A binder for B9 domain-containing protein 2 from Oxymonadida faces a chemically mixed site: β-strands on which nonpolar side chains lie among acidic ones, bordered by loops that offer polar groups and aromatic rings. The starting design is a 64-residue minibinder that lays two helices across this surface. Every structure and binding outcome described here is computed, and none comes from an experiment.

Target sequence: MAELFVVGEVLGASGFNGNNLVCKYAVAFGENWRLSEGEASGQTQTDYPKGGMAIWSHPIDLHFTTRSVLGWPKLALQVFRIDQYGNYDLEGYGYVQIPISPGMYNLKCVTWKPTGTLKEEFAESFMGITPRLRDESLVVSSEDRRQLRTRSSGIIYVNLSLIERELERQGVSTQGEQSDGAGVSD

Starting binder sequence: SKLIDVLKKMLRRLEVKLQKYGAQMAQYESGGFEIPEDLRESYEQVERDIERIRKKIEKLEREQ

Predicted starting complex, target first:
Amino acid sequence: MAELFVVGEVLGASGFNGNNLVCKYAVAFGENWRLSEGEASGQTQTDYPKGGMAIWSHPIDLHFTTRSVLGWPKLALQVFRIDQYGNYDLEGYGYVQIPISPGMYNLKCVTWKPTGTLKEEFAESFMGITPRLRDESLVVSSEDRRQLRTRSSGIIYVNLSLIERELERQGVSTQGEQSDGAGVSD
Amino acid sequence: SKLIDVLKKMLRRLEVKLQKYGAQMAQYESGGFEIPEDLRESYEQVERDIERIRKKIEKLEREQ
């Protein structure tokens, strides 16, 4: 049984309009994977960027076990703005492919969202799929994204440390660990 | 262990975050203003995260 530890943070986001921003995350993984510890989904606190960058520093702490490299975990992300009535308005969504090699990674998630009238046409074509498309796997699928009219939105920043145990017996290389970062000041 | 080291780095970042929220709350109090509810909620969430990570580190250290 191989293990993967994904430890890091949803650091923040840039390029989104408005205040009162939150980020939701969810992890999608194949049938041979089990999430042994941690939450498969979560949400940051609200942040108030003043014409700049939302900063959440929300912890990610996931422990997987698996029998196969197939179905490698993916991280789906959504940014919402909370209005004065407490409603969540989608500002963008995207995904991060979790790297296979152990090490430390500073990842950027480019986001998008469906647009106006084309979104309504696509909803009819997709059998009433919600604006977020209800299926989190759709956020991580480039094929489904190509079928929707979207516009580029902001960027979400995710820092991950990956630690792997016994994954070489499952056919995964572990030689990608980065040796820098030993002098991190935090 | 490498996992424990990474978790300890995460804990230090969370502690810095808690200090920042605490300082913001203190500024409201010294000015005679009520602390915004969302700021208090954020502080409490970070407290819960810190406690969870500390317990995880303690558990891993016992297993060594």
């Amino acid at each position: 049984m191989a293990e993967l530890f994904v430890v890091g943070e949803v650091l923040g986001a840039s390029g989104f309009n408005g205040n009162n921003l939150v980020c939701k995350y969810a992890v999608a993984f194949g049938e041979n994977w089990r999430l042994s510890e941690g939450e498969a989904s979560g949400q940051t606190q609200t942040d108030y960027p003043k014409g700049g960058m939302a900063i959440w520093s929300h912890p990610i702490d996931l422990h997987f076990t698996t029998r196969s490299v197939l179905g490698w975990p993916k991280l789906a992300l959504q940014v919402f703005r909370i209005d004065q009535y407490g409603n969540y308005d989608l500002e963008g969504y995207g995904y991060v492919q979790i790297p296979i090699s152990p090490g430390m990674y500073n990842l950027k998630c480019v986001t998008w969202k469906p647009t106006g009238t084309l979104k309504e046409e696509f909803a009819e074509s997709f059998m009433g799929i919600t604006p977020r498309l209800r299926d989190e796997s759709l956020v991580v699928s480039s094929e489904d994204r190509r079928q929707l009219r979207t516009r580029s939105s902001g960027i979400i920043y995710v820092n991950l440390s990956l630690i792997e145990r016994e994954l070489e017996r499952q056919g995964v290389s572990t030689q990608g660990e980065q040796s820098d970062g030993a002098g991190v000041s935090d | 262990s490498k996992l424990i080291d990474v978790l300890k780095k995460m804990l230090r970042r969370l502690e810095v975050k808690l200090q920042k929220y605490g300082a913001q709350m203190a500024q409201y109090e010294s000015g005679g203003f009520e602390i915004p509810e969302d700021l208090r909620e954020s502080y409490e969430q970070v407290e819960r995260d810190i406690e969870r990570i500390r317990k995880k580190i303690e558990k891993l250290e016992r297993e060594q």

Each step makes a replacement in the parent, meaning the best design up to that point.

Arg13→Glu, in helix 1 of the binder, leaves predicted binding about the same. The arginine forms a salt bridge with target Glu9, whereas the glutamate puts a like charge beside it. That even a charge reversal is tolerated suggests that this ion pair contributes little. The starting design remains the parent.

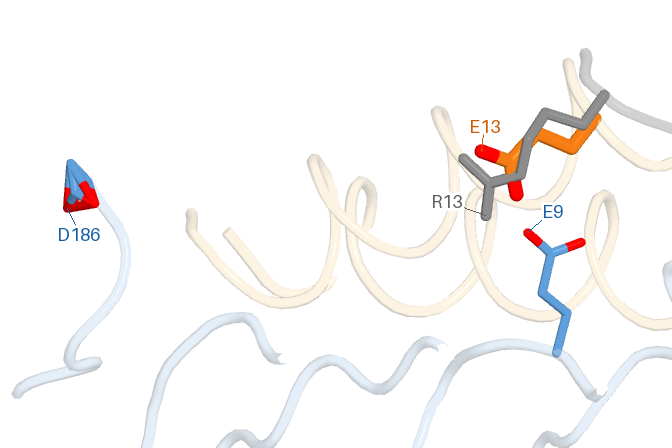
Binder Arg13→Glu, with the old side chain in gray, the new one in orange, and target Glu9 and Asp186 in blue. Throughout, dashed lines are the polar contacts of just the one model drawn; the discussion ignores those that don't recur across predictions.

With Lys56→Gly, in helix 2, the binder is predicted to bind more weakly. The lysine pairs with target Glu37 and Asp61 and lies against the latter, while the glycine variant cannot be placed reliably on the target. Loss of the positive charge is a plausible cause, and glycine may also loosen the helix. Lys56 stays.

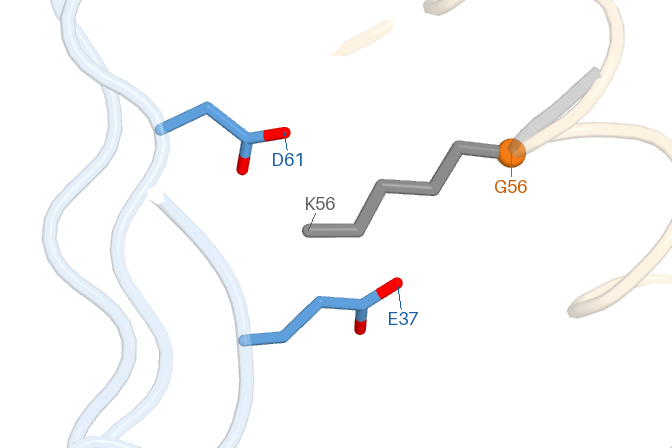
Binder Lys56→Gly, laid onto the parent's pose, with target Glu37 and Asp61.

Leu7→Tyr, in helix 1, comes out far ahead in the prediction. The leucine contacts target Val7; the tyrosine keeps that contact and also reaches target Asp61, resting against it and forming a hydrogen bond. A ring tipped with a hydroxyl appears well suited to this border between nonpolar and acidic surface. The variant becomes the parent.

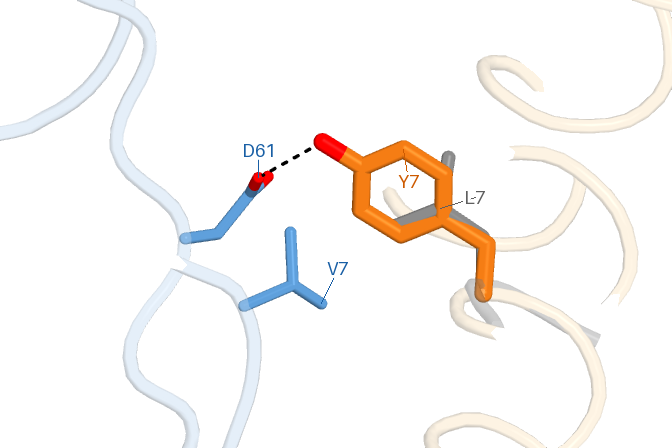
Binder Leu7→Tyr with target Val7 and Asp61.

Met10→Leu, one turn along helix 1, is predicted to bind much more weakly. The methionine lies across target Val7, Gly8 and Pro59, but the leucine meets target Phe5 and Val7, and the binder adopts a different pose. A flexible, unbranched chain may fit the space over the target's glycine in a way that branched leucine cannot. Met10 is retained.

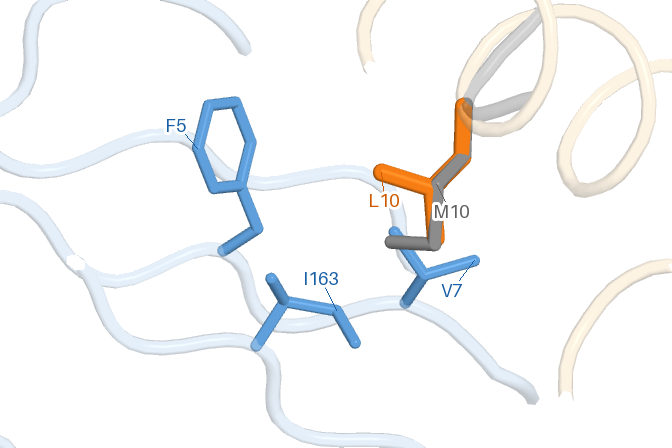
Binder Met10→Leu, with the old binder laid onto the new pose, beside target Phe5, Val7 and Ile163.

Leu14→Arg, also in helix 1, falls far behind in the prediction and is dropped. The arginine preserves the leucine's contact with target Pro59 and adds a hydrogen bond to the backbone of target Ser57. Elsewhere, binder Val6 leaves target Ile163, and binder Lys17 loses its hydrogen bonds to target Gln45 and the Trp56 backbone. A charged group seems poorly accommodated here, even with a bonding partner.

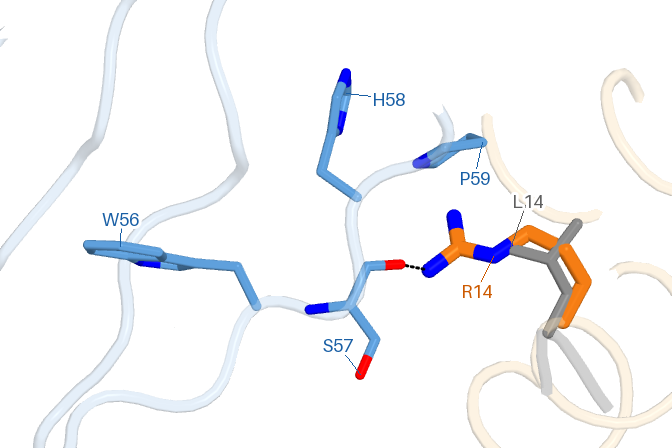
Binder Leu14→Arg with target Trp56, Ser57, His58 and Pro59.

Leu3→Phe, near the start of helix 1, is predicted to bind more tightly. Both residues contact target Phe5 and Ile163, and the ring extends to target Val7 and Ser161, so leucine may be a little short for this patch. Other contacts also move: binder Leu14 gains target Ser57, binder Val6 loses target Ile163, and binder Lys17 trades target Gln45 and Trp56 for a salt bridge with Asp47 and a hydrogen bond to the Ile55 backbone. Phe3 joins Tyr7 in the parent.

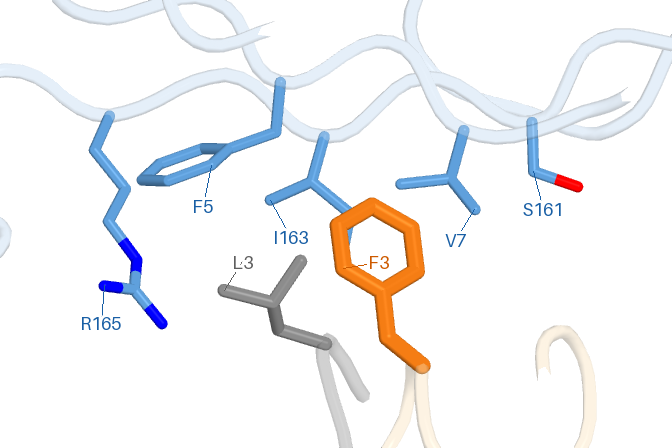
Binder Leu3→Phe with target Phe5, Val7, Ser161, Ile163 and Arg165.

Leu14→Gln gives much weaker predicted binding. The leucine rests on target Ser57 and Pro59; the glutamine, like arginine, touches Pro59 and bonds to the Ser57 backbone. Polar contacts appear elsewhere, but binder Phe3 loses target Val7 and Ser161, and binder Lys17 loses its salt bridge. Both replacements suggest that the cost of stripping water from a polar group is not repaid here. Leu14 stays.

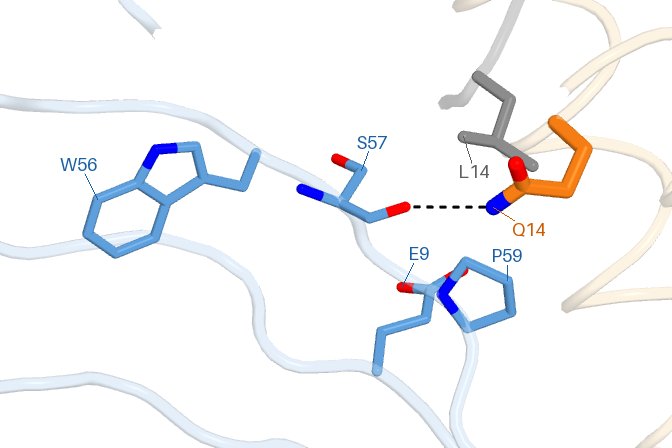
Binder Leu14→Gln with target Glu9, Trp56, Ser57 and Pro59.

In helix 2, Gln45→Glu comes out far behind in the prediction and is not kept. The binder's glutamine hydrogen-bonds to the backbone of target Gln43 and lies against the target's own Gln45. With glutamate, no dependable bound arrangement emerges. Because the shape hardly changes, the negative charge is the likely difficulty on an already acidic site.

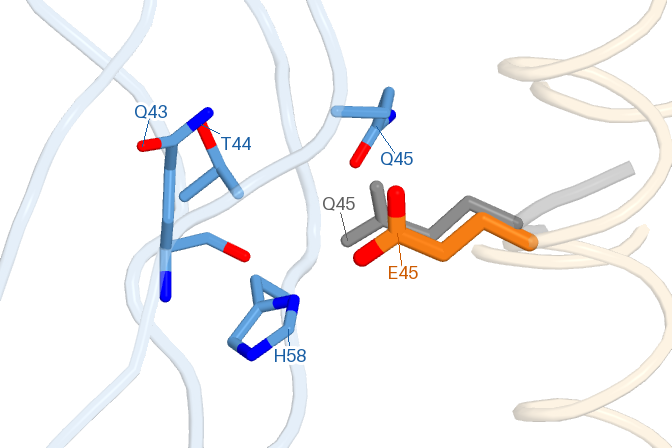
Binder Gln45→Glu with target Gln43, Thr44, Gln45 and His58.

The neighboring replacement Val46→Thr is predicted to bind far more weakly. The valine sits against target Gln45, whereas the threonine makes no lasting target contact and the pose shifts. Binder Phe3 slides from target Val7 and Ser161 toward Arg165, and binder Leu14 leaves target Ser57, although salt bridges form elsewhere. The two residues are similar in size, so valine's nonpolar surface probably matters. Val46 remains.

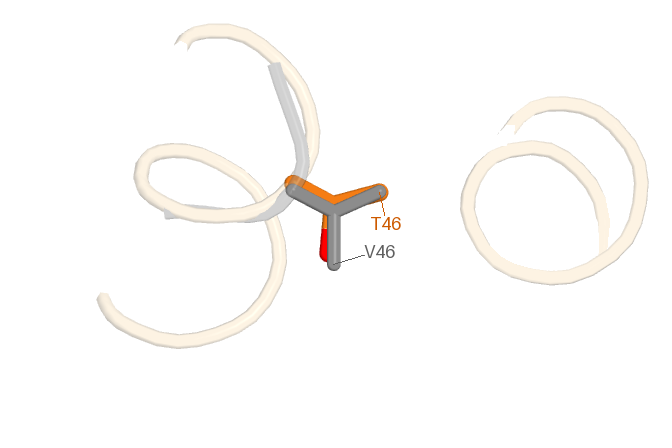
Binder Val46→Thr, with the old binder laid onto the new pose and no target residue near enough to draw.

Gln45→Thr comes out about level with the parent in the prediction and is not carried forward. The threonine gives up the hydrogen bond to the backbone of target Gln43 but still contacts target Gln45. That bond therefore seems dispensable, which supports charge as the explanation for the glutamate result.

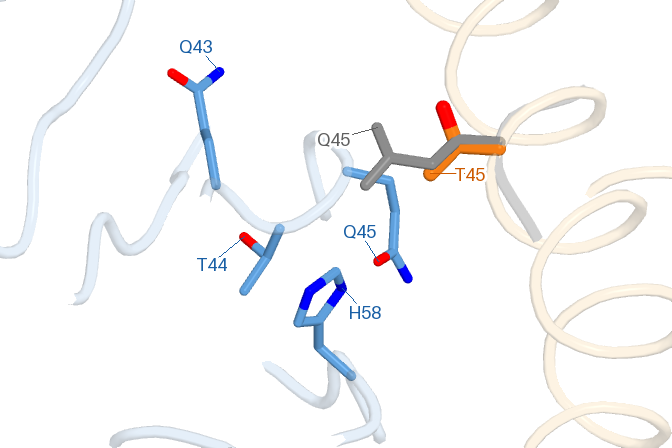
Binder Gln45→Thr with target Gln43, Thr44, Gln45 and His58.

Asp38→Asn, at the start of helix 2, makes no appreciable difference to predicted binding. Either residue hydrogen-bonds to target Asn20 and Tyr48, lies against that tyrosine, and bonds to it through the binder's backbone as well. These interactions apparently need no negative charge. The parent keeps Asp38.

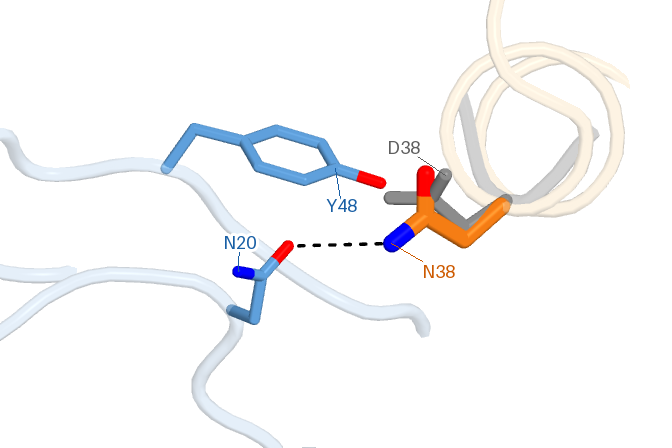
Binder Asp38→Asn with target Asn20 and Tyr48.

With Tyr7→Val, the binder is expected to bind much more weakly. The tyrosine spans target Val7 and Asp61, while the valine only grazes the former and misses the latter. Binder Phe3 also loses target Phe5, binder Lys17 no longer rests on target Ile55, and binder Tyr21 loses its hydrogen bond to target Gln45. Like leucine, valine presumably lacks the reach and hydroxyl that suit this position. Tyr7 is retained.

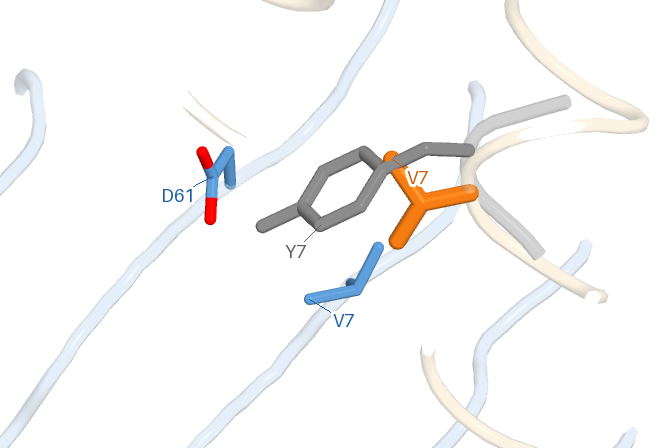
Binder Tyr7→Val with target Val7 and Asp61.

Lys56→Asn lands far behind the parent in the prediction. The salt bridges to target Glu37 and Asp61 give way to a glancing contact with Asp61. Binder Arg52 picks up that aspartate, but binder Tyr21 loses its hydrogen bonds to target Gln45 and Asp47. Taken with the glycine result, this points to a need for a long, positively charged side chain, and Lys56 stays.

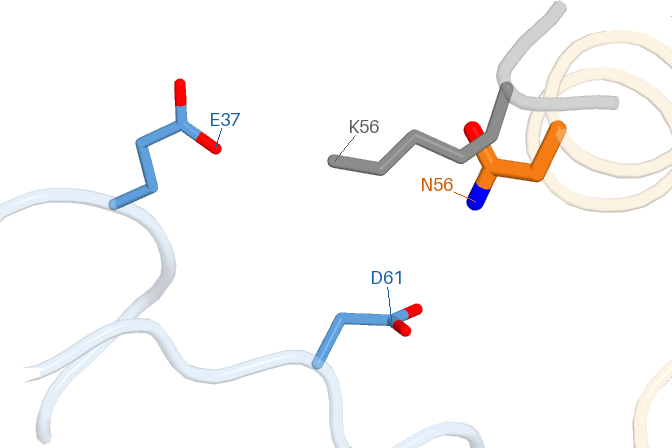
Binder Lys56→Asn with target Glu37 and Asp61.

Asp49→Asn, in the middle of helix 2, is predicted to bind more tightly and passes into the parent. Both side chains lie against target Pro59, and binder Arg13 merely loses some close contact with target Glu9, so the contacts do not explain the gain. A neutral amide may be easier than a carboxylate to bury against proline on an acidic surface.

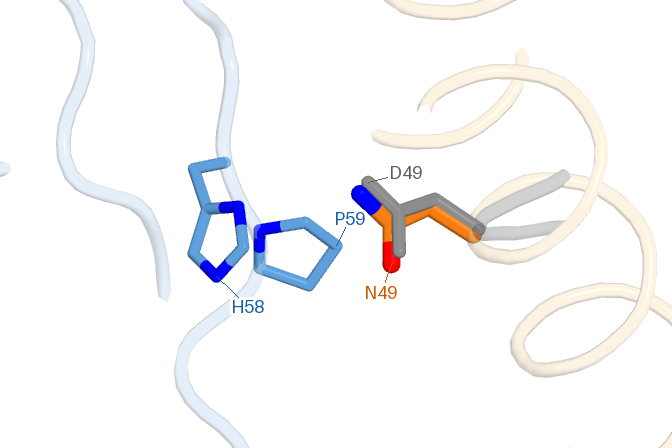
Binder Asp49→Asn with target His58 and Pro59.

Phe3→Met leaves the prediction essentially unchanged. The methionine holds target Phe5 and Ile163 but lacks the ring's contacts with target Val7 and Ser161. Binder Val6 now meets target Val7, which may compensate. An aromatic ring thus seems unnecessary in this parent, though Phe3 remains in place.

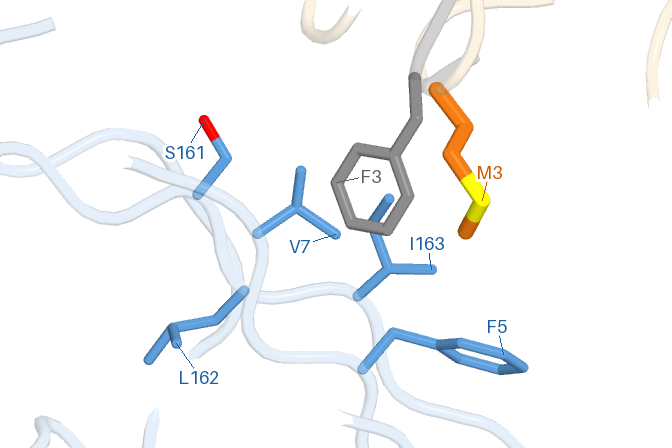
Binder Phe3→Met with target Phe5, Val7, Ser161, Leu162 and Ile163.

Arg13→His is predicted to bind about as well as the parent and is not adopted. The salt bridge with target Glu9 becomes a hydrogen bond and a close contact with the same residue. As with glutamate, the charge at this position appears to matter little.

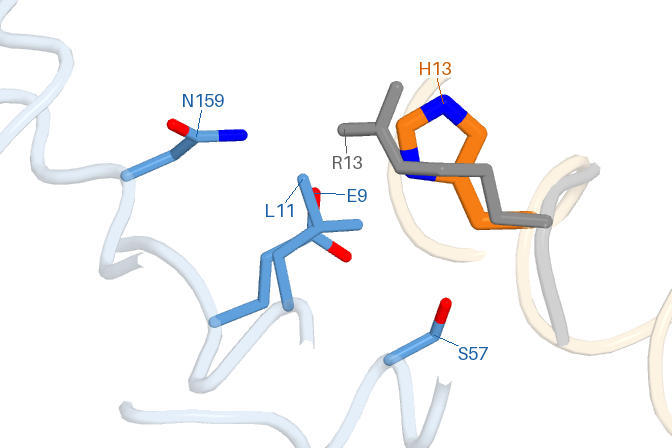
Binder Arg13→His with target Glu9, Leu11, Ser57 and Asn159.

Phe3→Arg comes out roughly even in the prediction. The arginine keeps the contacts with target Phe5 and Ile163 despite the like charge of target Arg165 nearby. It lacks those with target Val7 and Ser161, and binder Val6 again reaches target Val7. Its long hydrocarbon stem may serve much as methionine does. The parent is unchanged.

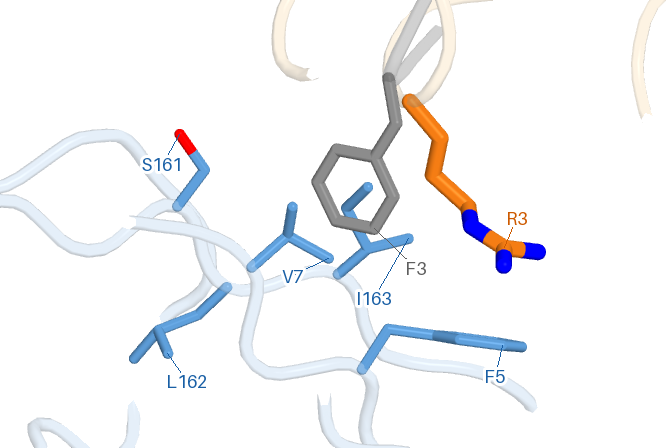
Binder Phe3→Arg with target Phe5, Val7, Ser161, Leu162 and Ile163.

Gln24→Arg, toward the end of helix 1, has little effect on predicted binding. The glutamine only brushes target Tyr48, whereas the arginine settles against it. The new charge lies near target Lys50, however, and binder Tyr21 loses its hydrogen bond to target Asp47, so gains and losses may cancel. Gln24 stays.

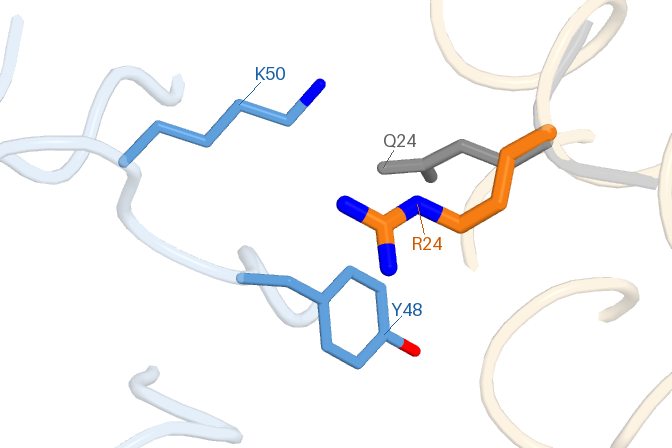
Binder Gln24→Arg with target Tyr48 and Lys50.

The best design overall carries Leu3→Phe/Leu7→Tyr/Asp49→Asn. It is predicted to bind far more tightly than the starting design, and its interface is modelled with confidence.

Final binder sequence: SKFIDVYKKMLRRLEVKLQKYGAQMAQYESGGFEIPEDLRESYEQVERNIERIRKKIEKLEREQ

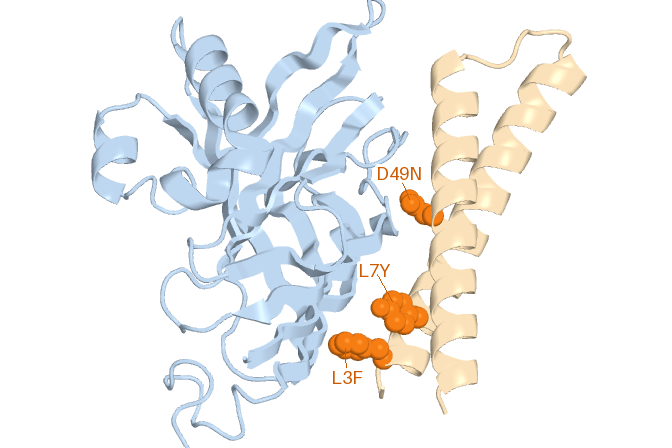
The final complex, with the target in pale blue, the binder in pale orange, and the side chains of Leu3→Phe/Leu7→Tyr/Asp49→Asn as orange spheres.

On the target's strands, the predictions favor a closely fitted, largely nonpolar face of helix 1. Binder position 7 does best with tyrosine, which spans target Val7 and Asp61, position 10 with flexible methionine over target Gly8 and Pro59, and position 14 with nonpolar leucine. Position 3 appears to prefer a side chain longer than leucine over target Phe5 and Ile163, whether aromatic or not.

On helix 2, they favor lysine at 56 to pair with target Glu37 and Asp61, nonpolar valine at 46, and neutral residues at 45 and 49. Binder Lys17, Tyr21, Asp38, Leu39 and Ser42 engage the target's loops in the model, although of these only position 38 is varied, and it accepts an amide. Binder positions 13 and 24 also tolerate the replacements tried.

The predictions argue against shortening binder residues 7 or 56, leucine at 10, polar groups at 14 or 46, and negative charge at 45 or 49. An added hydrogen bond or salt bridge is not by itself a sign of tighter predicted binding, particularly when nonpolar contacts are lost with it.